# Fitting a minibinder to the loops of a cupin domain

How does a small helical protein grip a surface made of loops? This site, on a cupin domain-containing protein from Devosiaceae, mixes nonpolar side chains, glycines and acidic groups, so a binder has to cover greasy patches without stranding a charge or a backbone group away from water. Structures and effects on binding here all come from computation, with nothing measured.

The target: MHITRSQDVAAIETGGREIGGVQTQGEVDFKLLRSGEKVQLVETKMKAGFFHPNHLHPENESIGYLVSGRLEMVIGGQTYIVEPGTCWHHPTGVVHSTRALVDSHAIEVHSPLRADLAR

The starting binder, 65 residues long: SLNLSEEEKQILENALVSDAKAKGMSGDEFVEYLKEHYSKYYDFMQENPEFKERLKQRIEEALAQ

Modelled complex:
């Protein structure tokens, strides 16, 4: 089947887990919606106060899009307030962090496939 | 070559350990992997032998868990 509904995908539990070698804080539902041959699509629903401290991905880049909510992102030392309709780029090997200022809903595409999300 | 602060070195180390664990590679296998695929990290390790040895040790510890 070539399509997937988010409601049919179980969230990957990330609480108490290191992501990018760094422990996250707060509550998040993280769904790997699909893995393609070269790209992955993920959906992230963060509760207000969710925080992923400074980290990087040595082998992968991502582009994300904010569907709803409000984020504070630091990317390569620059701070951004992200509102719905905004996209961002996490270049390969660039340090970044994300904080949900309110309940927030985002999607992200990663490339190449992340080994820690293999399916 | 990379010019990293001590904080940036720690962030890179953490990320590399995580990636090696996810790939199921030993420390030596991962160093060879980086040499072939990501020469900037390999070159950094050759310039920073204490970082390289700590990285390999942490990878072995992570695989043992």
């Amino acid at each position: 089947m070539h399509i997937t509904r988010s409601q049919d995908v179980a969230a990957i539990e990330t609480g108490g887990r290191e992501i990018g070698g760094v422990q996250t804080q707060g509550e998040v539902d993280f769904k790997l919606l699909r893995s393609g041959e070269k790209v992955q699509l993920v959906e992230t629903k963060m509760k207000a106060g969710f925080f992923h401290p400074n980290h990087l991905h040595p082998e992968n880049e991502s582009i994300g899009y904010l569907v709803s909510g409000r984020l504070e992102m630091v990317i390569g030392g620059q701070t951004y307030i992200v509102e719905p309709g905004t996209c961002w780029h996490h270049p390969t090997g660039v340090v970044h962090s994300t904080r949900a200022l309110v309940d927030s809903h985002a999607i992200e595409v990663h490339s190449p496939l992340r080994a820690d999300l293999a399916r | 070559s990379l010019n990293l602060s001590e904080e940036e070195k720690q962030i890179l180390e953490n990320a590399l350990v995580s990636d090696a664990k996810a790939k199921g590679m030993s420390g030596d296998e991962f160093v060879e992997y980086l040499k072939e695929h990501y020469s900037k990290y390999y070159d950094f390790m050759q310039e920073n032998p204490e970082f390289k040895e700590r990285l390999k040790q942490r990878i072995e510890e992570a695989l043992a868990q």

Each design mutates the running best, initially this starting binder, and is compared with it.

## Around the target's Pro58 and Glu59

What does L16V, in the binder's first helix, do? It is computed to be unfavorable. Leu16 rests against the target's Pro58, and with valine no reliable binding arrangement emerges. The shorter, branched side chain may fail to reach the ring, and valine is also a poorer helix former.

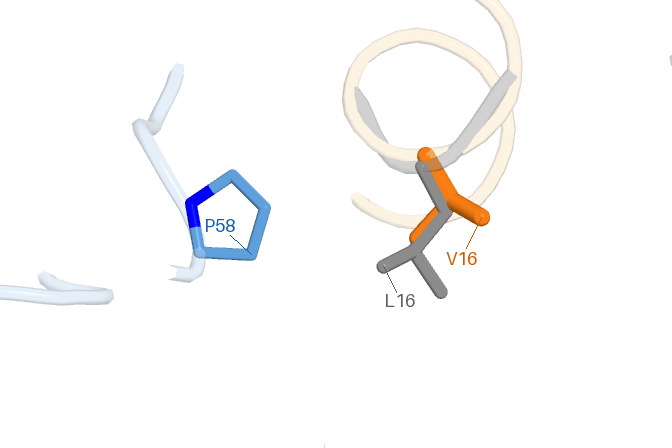
L16V beside the target's Pro58, with the old side chain gray, the new one orange and target residues blue. Dashes in these pictures mark polar contacts in a single prediction; a bond that most other predictions lack is treated as absent in the text.

How about I11L, A15F, L16S and A22F, all in that helix? This design comes out behind in the prediction, its placement uncertain. The original residues cover the target from His55, Leu56 and Val95 through Pro58 to Ala115 and Asp116. Phe15 may crowd a snug spot and Ser16 gives up nonpolar surface, but neither is tested alone.

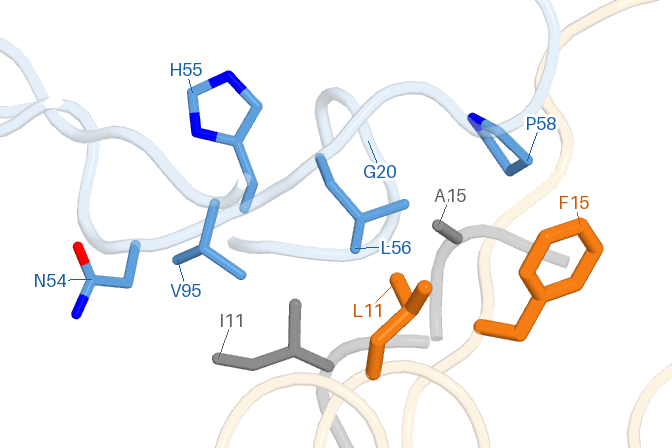
I11L and A15F, overlaid on the earlier pose, near the target's His55, Leu56, Pro58 and Val95.

Can Y38R and Y41L stand in for two tyrosines? The answer is a predicted loss, without a dependable pose. Tyr38, in a binder loop, lies against the target's Glu59, while Tyr41, in helix 3, covers Pro58 and hydrogen-bonds to its backbone. Arginine might pair with a glutamate, but any such benefit seems insufficient to replace the two rings.

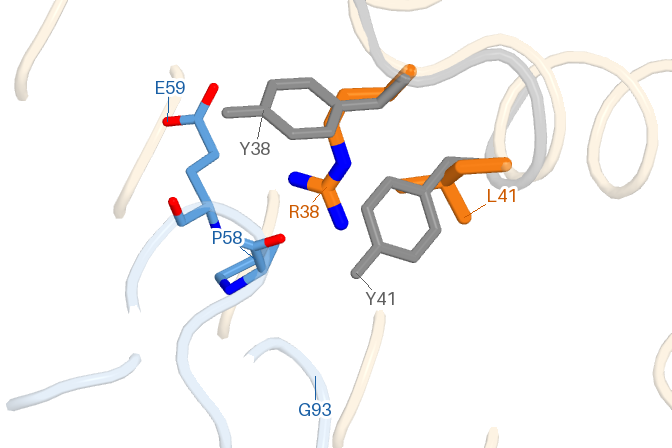
Y38R and Y41L, overlaid on the earlier pose, near the target's Pro58, Glu59 and Gly93.

What happens with A22F and Y33M? The predicted ranking hardly moves, so the running best stays. Phe22 meets the target's Ala115 and Asp116, as alanine does. In helix 2, Met33 gives up tyrosine's hydrogen bond and only grazes Glu59, while the binder's Leu12 picks up Leu56. Either these changes matter little or they cancel.

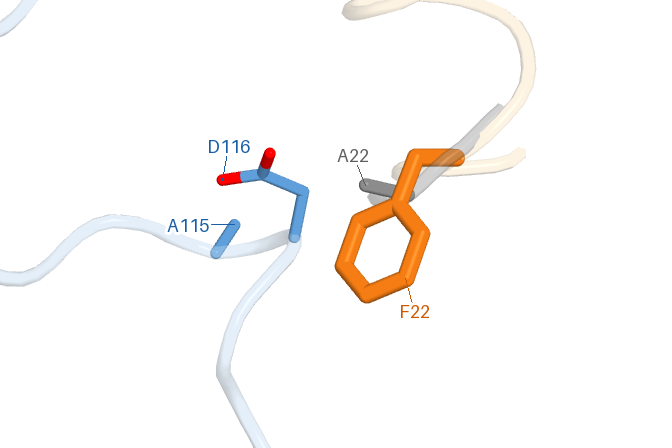
A22F beside the target's Ala115 and Asp116.

Does Q46M, in helix 3, matter? The design is computed to be about level and is set aside. Neither glutamine nor methionine keeps in touch with the target, so the added nonpolar surface has nothing there to cover.

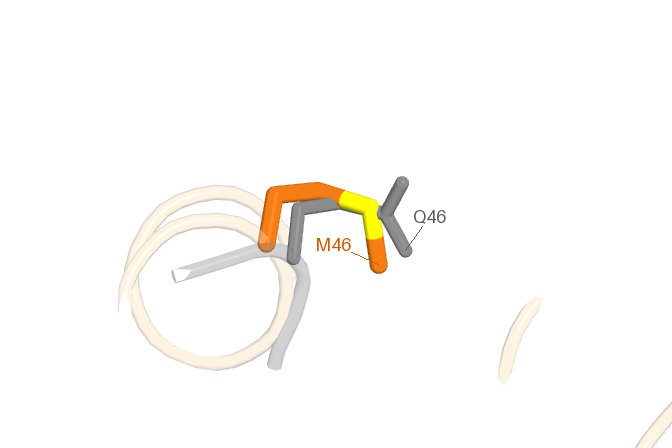
Q46M, with no target residue near enough to draw.

## The first helix and its neighbors

Where do I11M, S18D, D19H and A22F lead together? The design ranks lower in the prediction and finds no trustworthy pose. Met11 replaces a branched residue fitted against the target's His55, Leu56 and Val95, and His19 replaces an aspartate on Pro58. Asp18 may bring unwelcome charge toward an acidic site, though the blame cannot be divided.

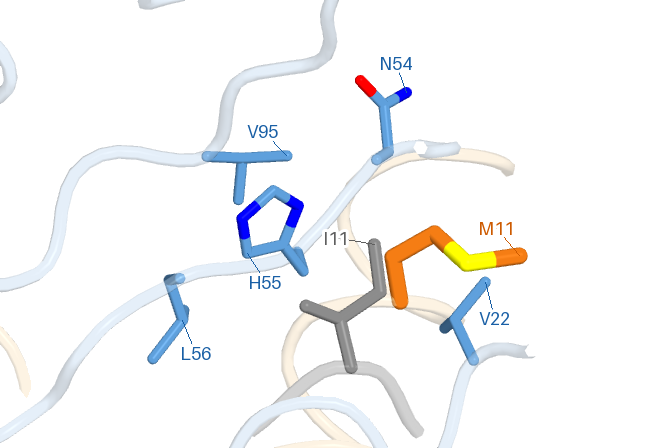
I11M among the target's Val22, Asn54, His55, Leu56 and Val95.

What about E7A, S18D, Y33W and Y38F? They are computed to be unfavorable, again with no clear docking. Glu7 only brushes the target's Asn54, but both tyrosines lie on Glu59, and both lose their hydroxyls. S18D recurs here, which makes it a suspect without isolating it.

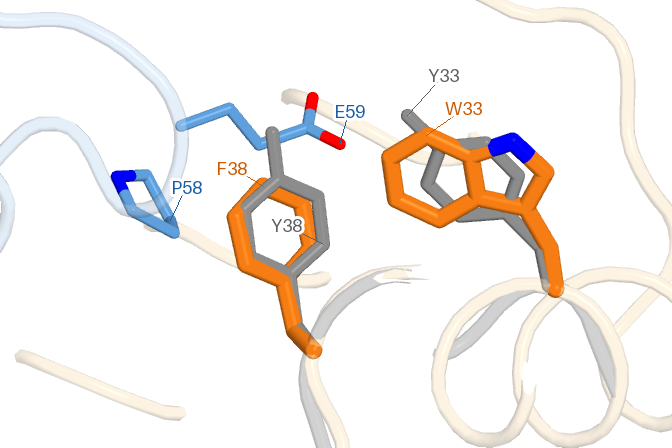
Y38F and Y33W, overlaid on the earlier pose, beside the target's Pro58 and Glu59.

And S18Y by itself? It brings a predicted gain and becomes the running best. Serine scarcely reaches the target's Gly20 and Gly21, whereas tyrosine lies across Ile19, both glycines and Asp116, and hydrogen-bonds to that aspartate. Glycines leave their backbone open to a flat ring, which probably explains part of the fit.

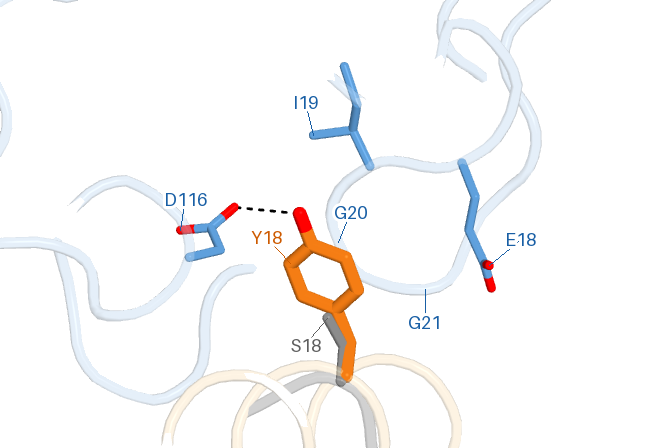
S18Y with the target's Glu18, Ile19, Gly20, Gly21 and Asp116.

How do Y33H and H37K, in helix 2, fare? They come out ahead in the prediction, and both are carried forward. His33 keeps tyrosine's hydrogen bond and packing with the target's Glu59, and position 37 has no lasting contact either way. The contacts therefore don't explain the gain, although added positive charge may suit this acidic site.

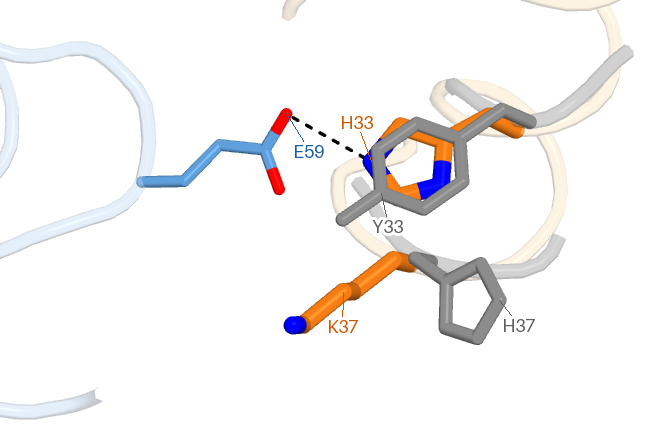
Y33H and H37K with the target's Glu59.

What does D19W offer? A predicted loss, so it is dropped. The binder's Asp19 sits on the target's Pro58, near the like charge of Glu59. Tryptophan removes that repulsion and spreads over His57, Pro58, Asn60, Arg114, Ala115 and Asp116. Touching more need not mean fitting better: the bulky ring may shield polar groups without satisfying them.

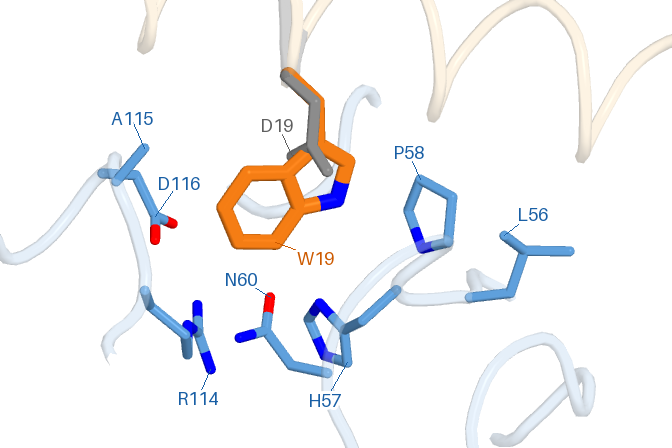
D19W among the target's His57, Pro58, Asn60, Arg114, Ala115 and Asp116.

Does E6D, early in helix 1, shift anything? The computed result is essentially a tie, and Glu6 stays. The charge is unchanged, and neither acid makes steady contact with the target.

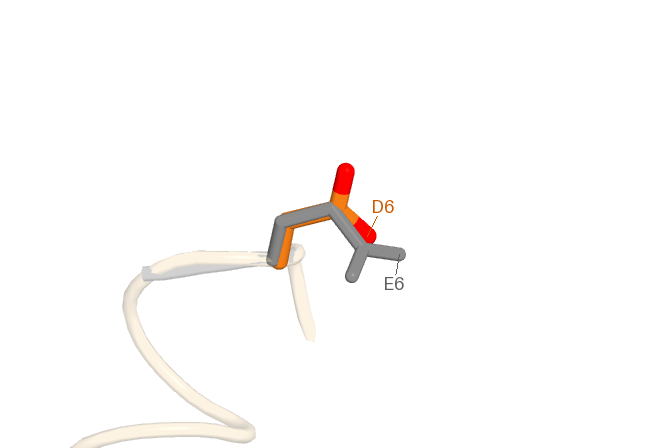
E6D, with no target residue within drawing range.

## From the target's Leu56 to Asp116

What follows from A15S, L16I, D19E and K23Y? The design ranks far lower in the prediction. Ser15 hydrogen-bonds to the backbone of the target's Leu56 but leaves Pro58, which Ile16 still touches. Glu19 approaches the like charge of Asp116, and Tyr23 trades lysine's salt bridge with Glu59 for contact with Ala115.

The binder's Tyr38 also loses its packing and backbone hydrogen bond at Glu59, and Tyr41 moves its hydrogen bond from Pro58 to Gly93. Poorer charge matching and a shifted fit plausibly share the cost.

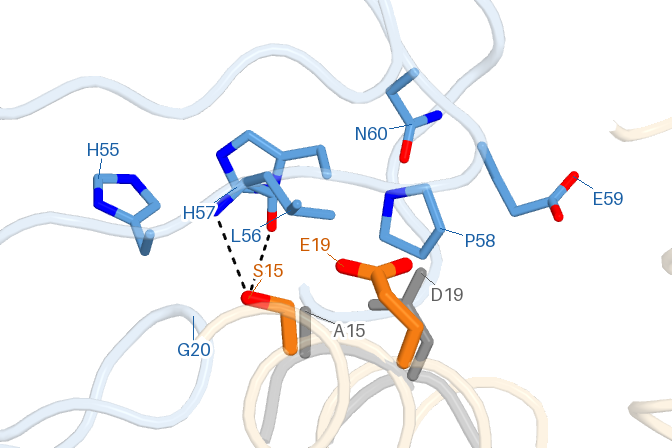
A15S and D19E near the target's Leu56, His57, Pro58 and Glu59.

Do L12F and F30H change the picture? The prediction is about even, and neither is kept. Phe12 takes over leucine's contact with the target's Leu56, and position 30 still only skims Glu59. Elsewhere, the binder's Lys23 gains Ala115 while Ala15 loses Pro58, perhaps a fair exchange.

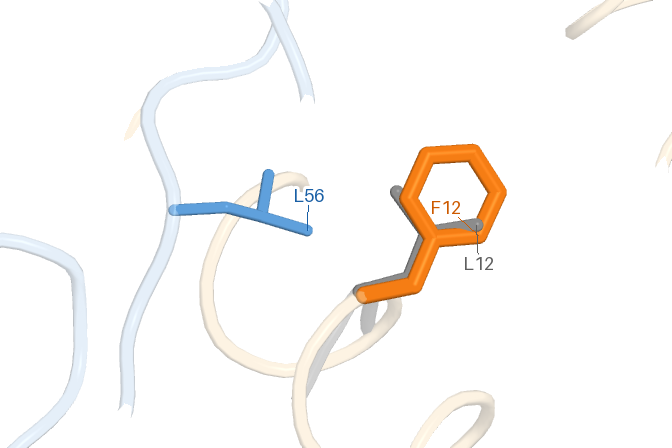
L12F beside the target's Leu56.

How does the pair L12Q and Y18E perform? It falls far behind in the prediction, with no credible pose. Glutamine puts a polar group where leucine covers the target's Leu56. Glutamate removes the ring from the glycine loop and replaces the hydrogen-bond donor to Asp116 with an acid that would likely repel it.

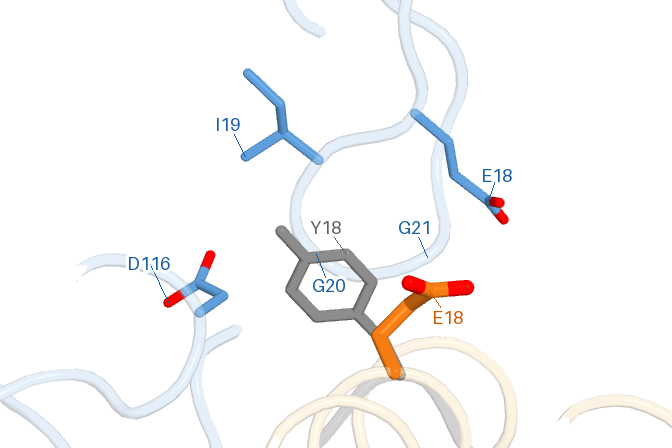
Y18E, overlaid on the earlier pose, near the target's Ile19, Gly20, Gly21 and Asp116.

What comes of D19L, E36K, Y38L and E50K? A large predicted gain makes this the running best. Leu19 and Leu38 each lie against the target's Pro58 and Glu59, and the repulsion from the binder's Asp19 is gone. Lys36 and Lys50 make no steady contact but may help through overall charge.

The binder's Lys23 also gains Ala115. Meanwhile, His33 loses its packing on Glu59, and the hydrogen bonds from positions 38 and 41 to the target's backbone disappear. Nonpolar fit and charge apparently outweigh those losses, though no single mutation can take the credit.

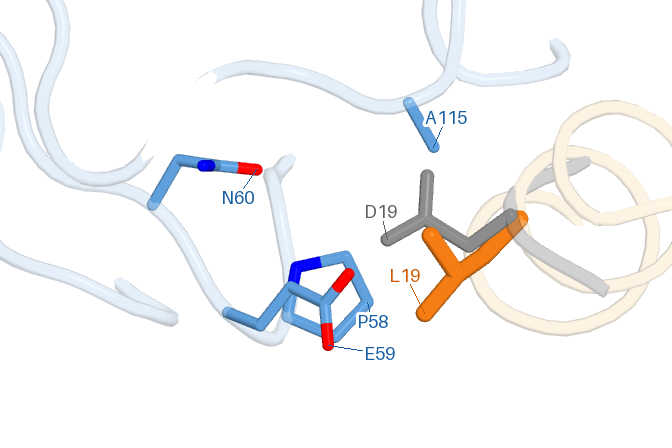
D19L with the target's Pro58, Glu59, Asn60 and Ala115.

Where do Y18W and K23E land? They are computed to be strongly unfavorable. Trp18 keeps tyrosine's packing partners and adds the target's His57, but loses the hydrogen bond to Asp116. Glu23 still touches Ala115, yet turns the salt bridge with Glu59 into a meeting of like charges. Either change could be costly.

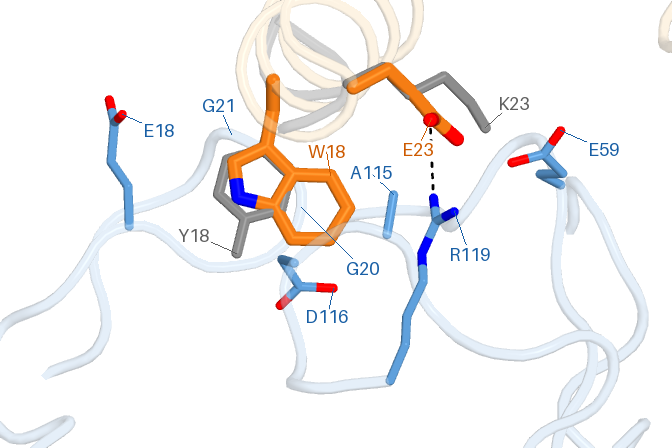
Y18W and K23E near the target's Gly20, Gly21, Glu59, Ala115 and Asp116.

What is the effect of N14L, L16A, L19F and Y41D? The prediction shows a large loss and no settled placement. Asn14 lies on the target's Gly21, and the other three positions all touch Pro58. Shrinking one of those, enlarging another and charging the third probably disrupts the pocket they form around the proline.

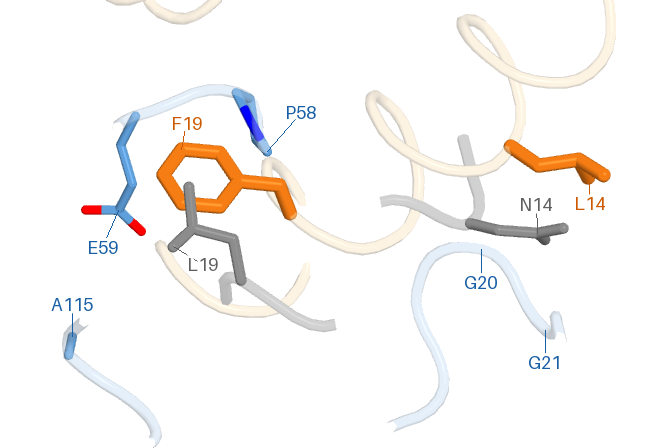
L19F and N14L near the target's Gly20, Gly21, Pro58, Glu59 and Ala115.

And Y41I alone? It ranks lower in the prediction and is not adopted. Isoleucine hardly reaches the target's Pro58, and the binder's Lys23 slips off Ala115. Tyr41 has already lost its hydrogen bond to Pro58 in the running best, so its value probably lies in the reach and flat face of its ring.

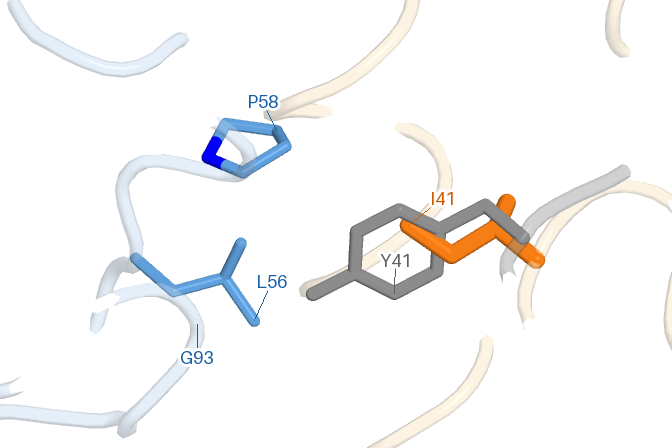
Y41I near the target's Leu56, Pro58 and Gly93.

## The whole interface

The best design overall carries S18Y, D19L, Y33H, E36K, H37K, Y38L and E50K. It ranks far above the start in the prediction, with a confidently modelled interface.

Its sequence: SLNLSEEEKQILENALVYLAKAKGMSGDEFVEHLKKKLSKYYDFMQENPKFKERLKQRIEEALAQ

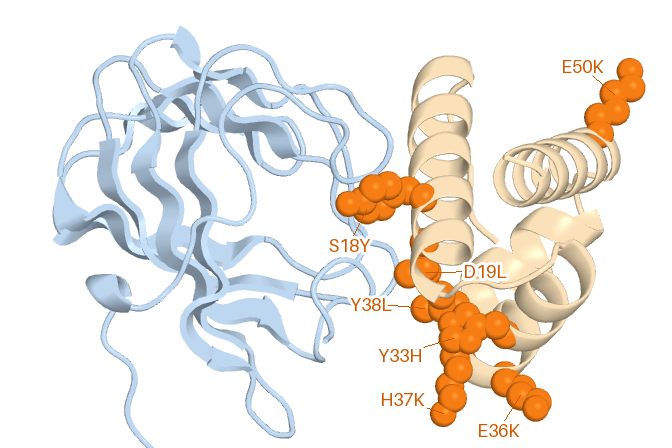
The final complex, with the target pale blue, the binder pale orange and side chains that differ from the start as orange spheres.

So what does this target want? The predictions favor a nonpolar pocket around its Pro58, built from the binder's Ala15, Leu16, Leu19, Leu38 and Tyr41, with Ile11 covering His55, Leu56 and Val95 nearby. On the glycine loop, beside the binder's Asn14, they favor Tyr18, which both packs and hydrogen-bonds to Asp116. The target's Glu59 is met by a positive Lys23 and a hydrogen-bonding His33, and extra positive charge on the binder may help. The clearest single-mutation evidence supports Leu16, Tyr18 and Tyr41, while most other preferences are inferred from grouped changes.

The predictions argue against shorter side chains at binder positions 16 and 41, tryptophan at 19 and, less directly, acids at 18, 19 or 23, where they would face the target's Glu59 or Asp116.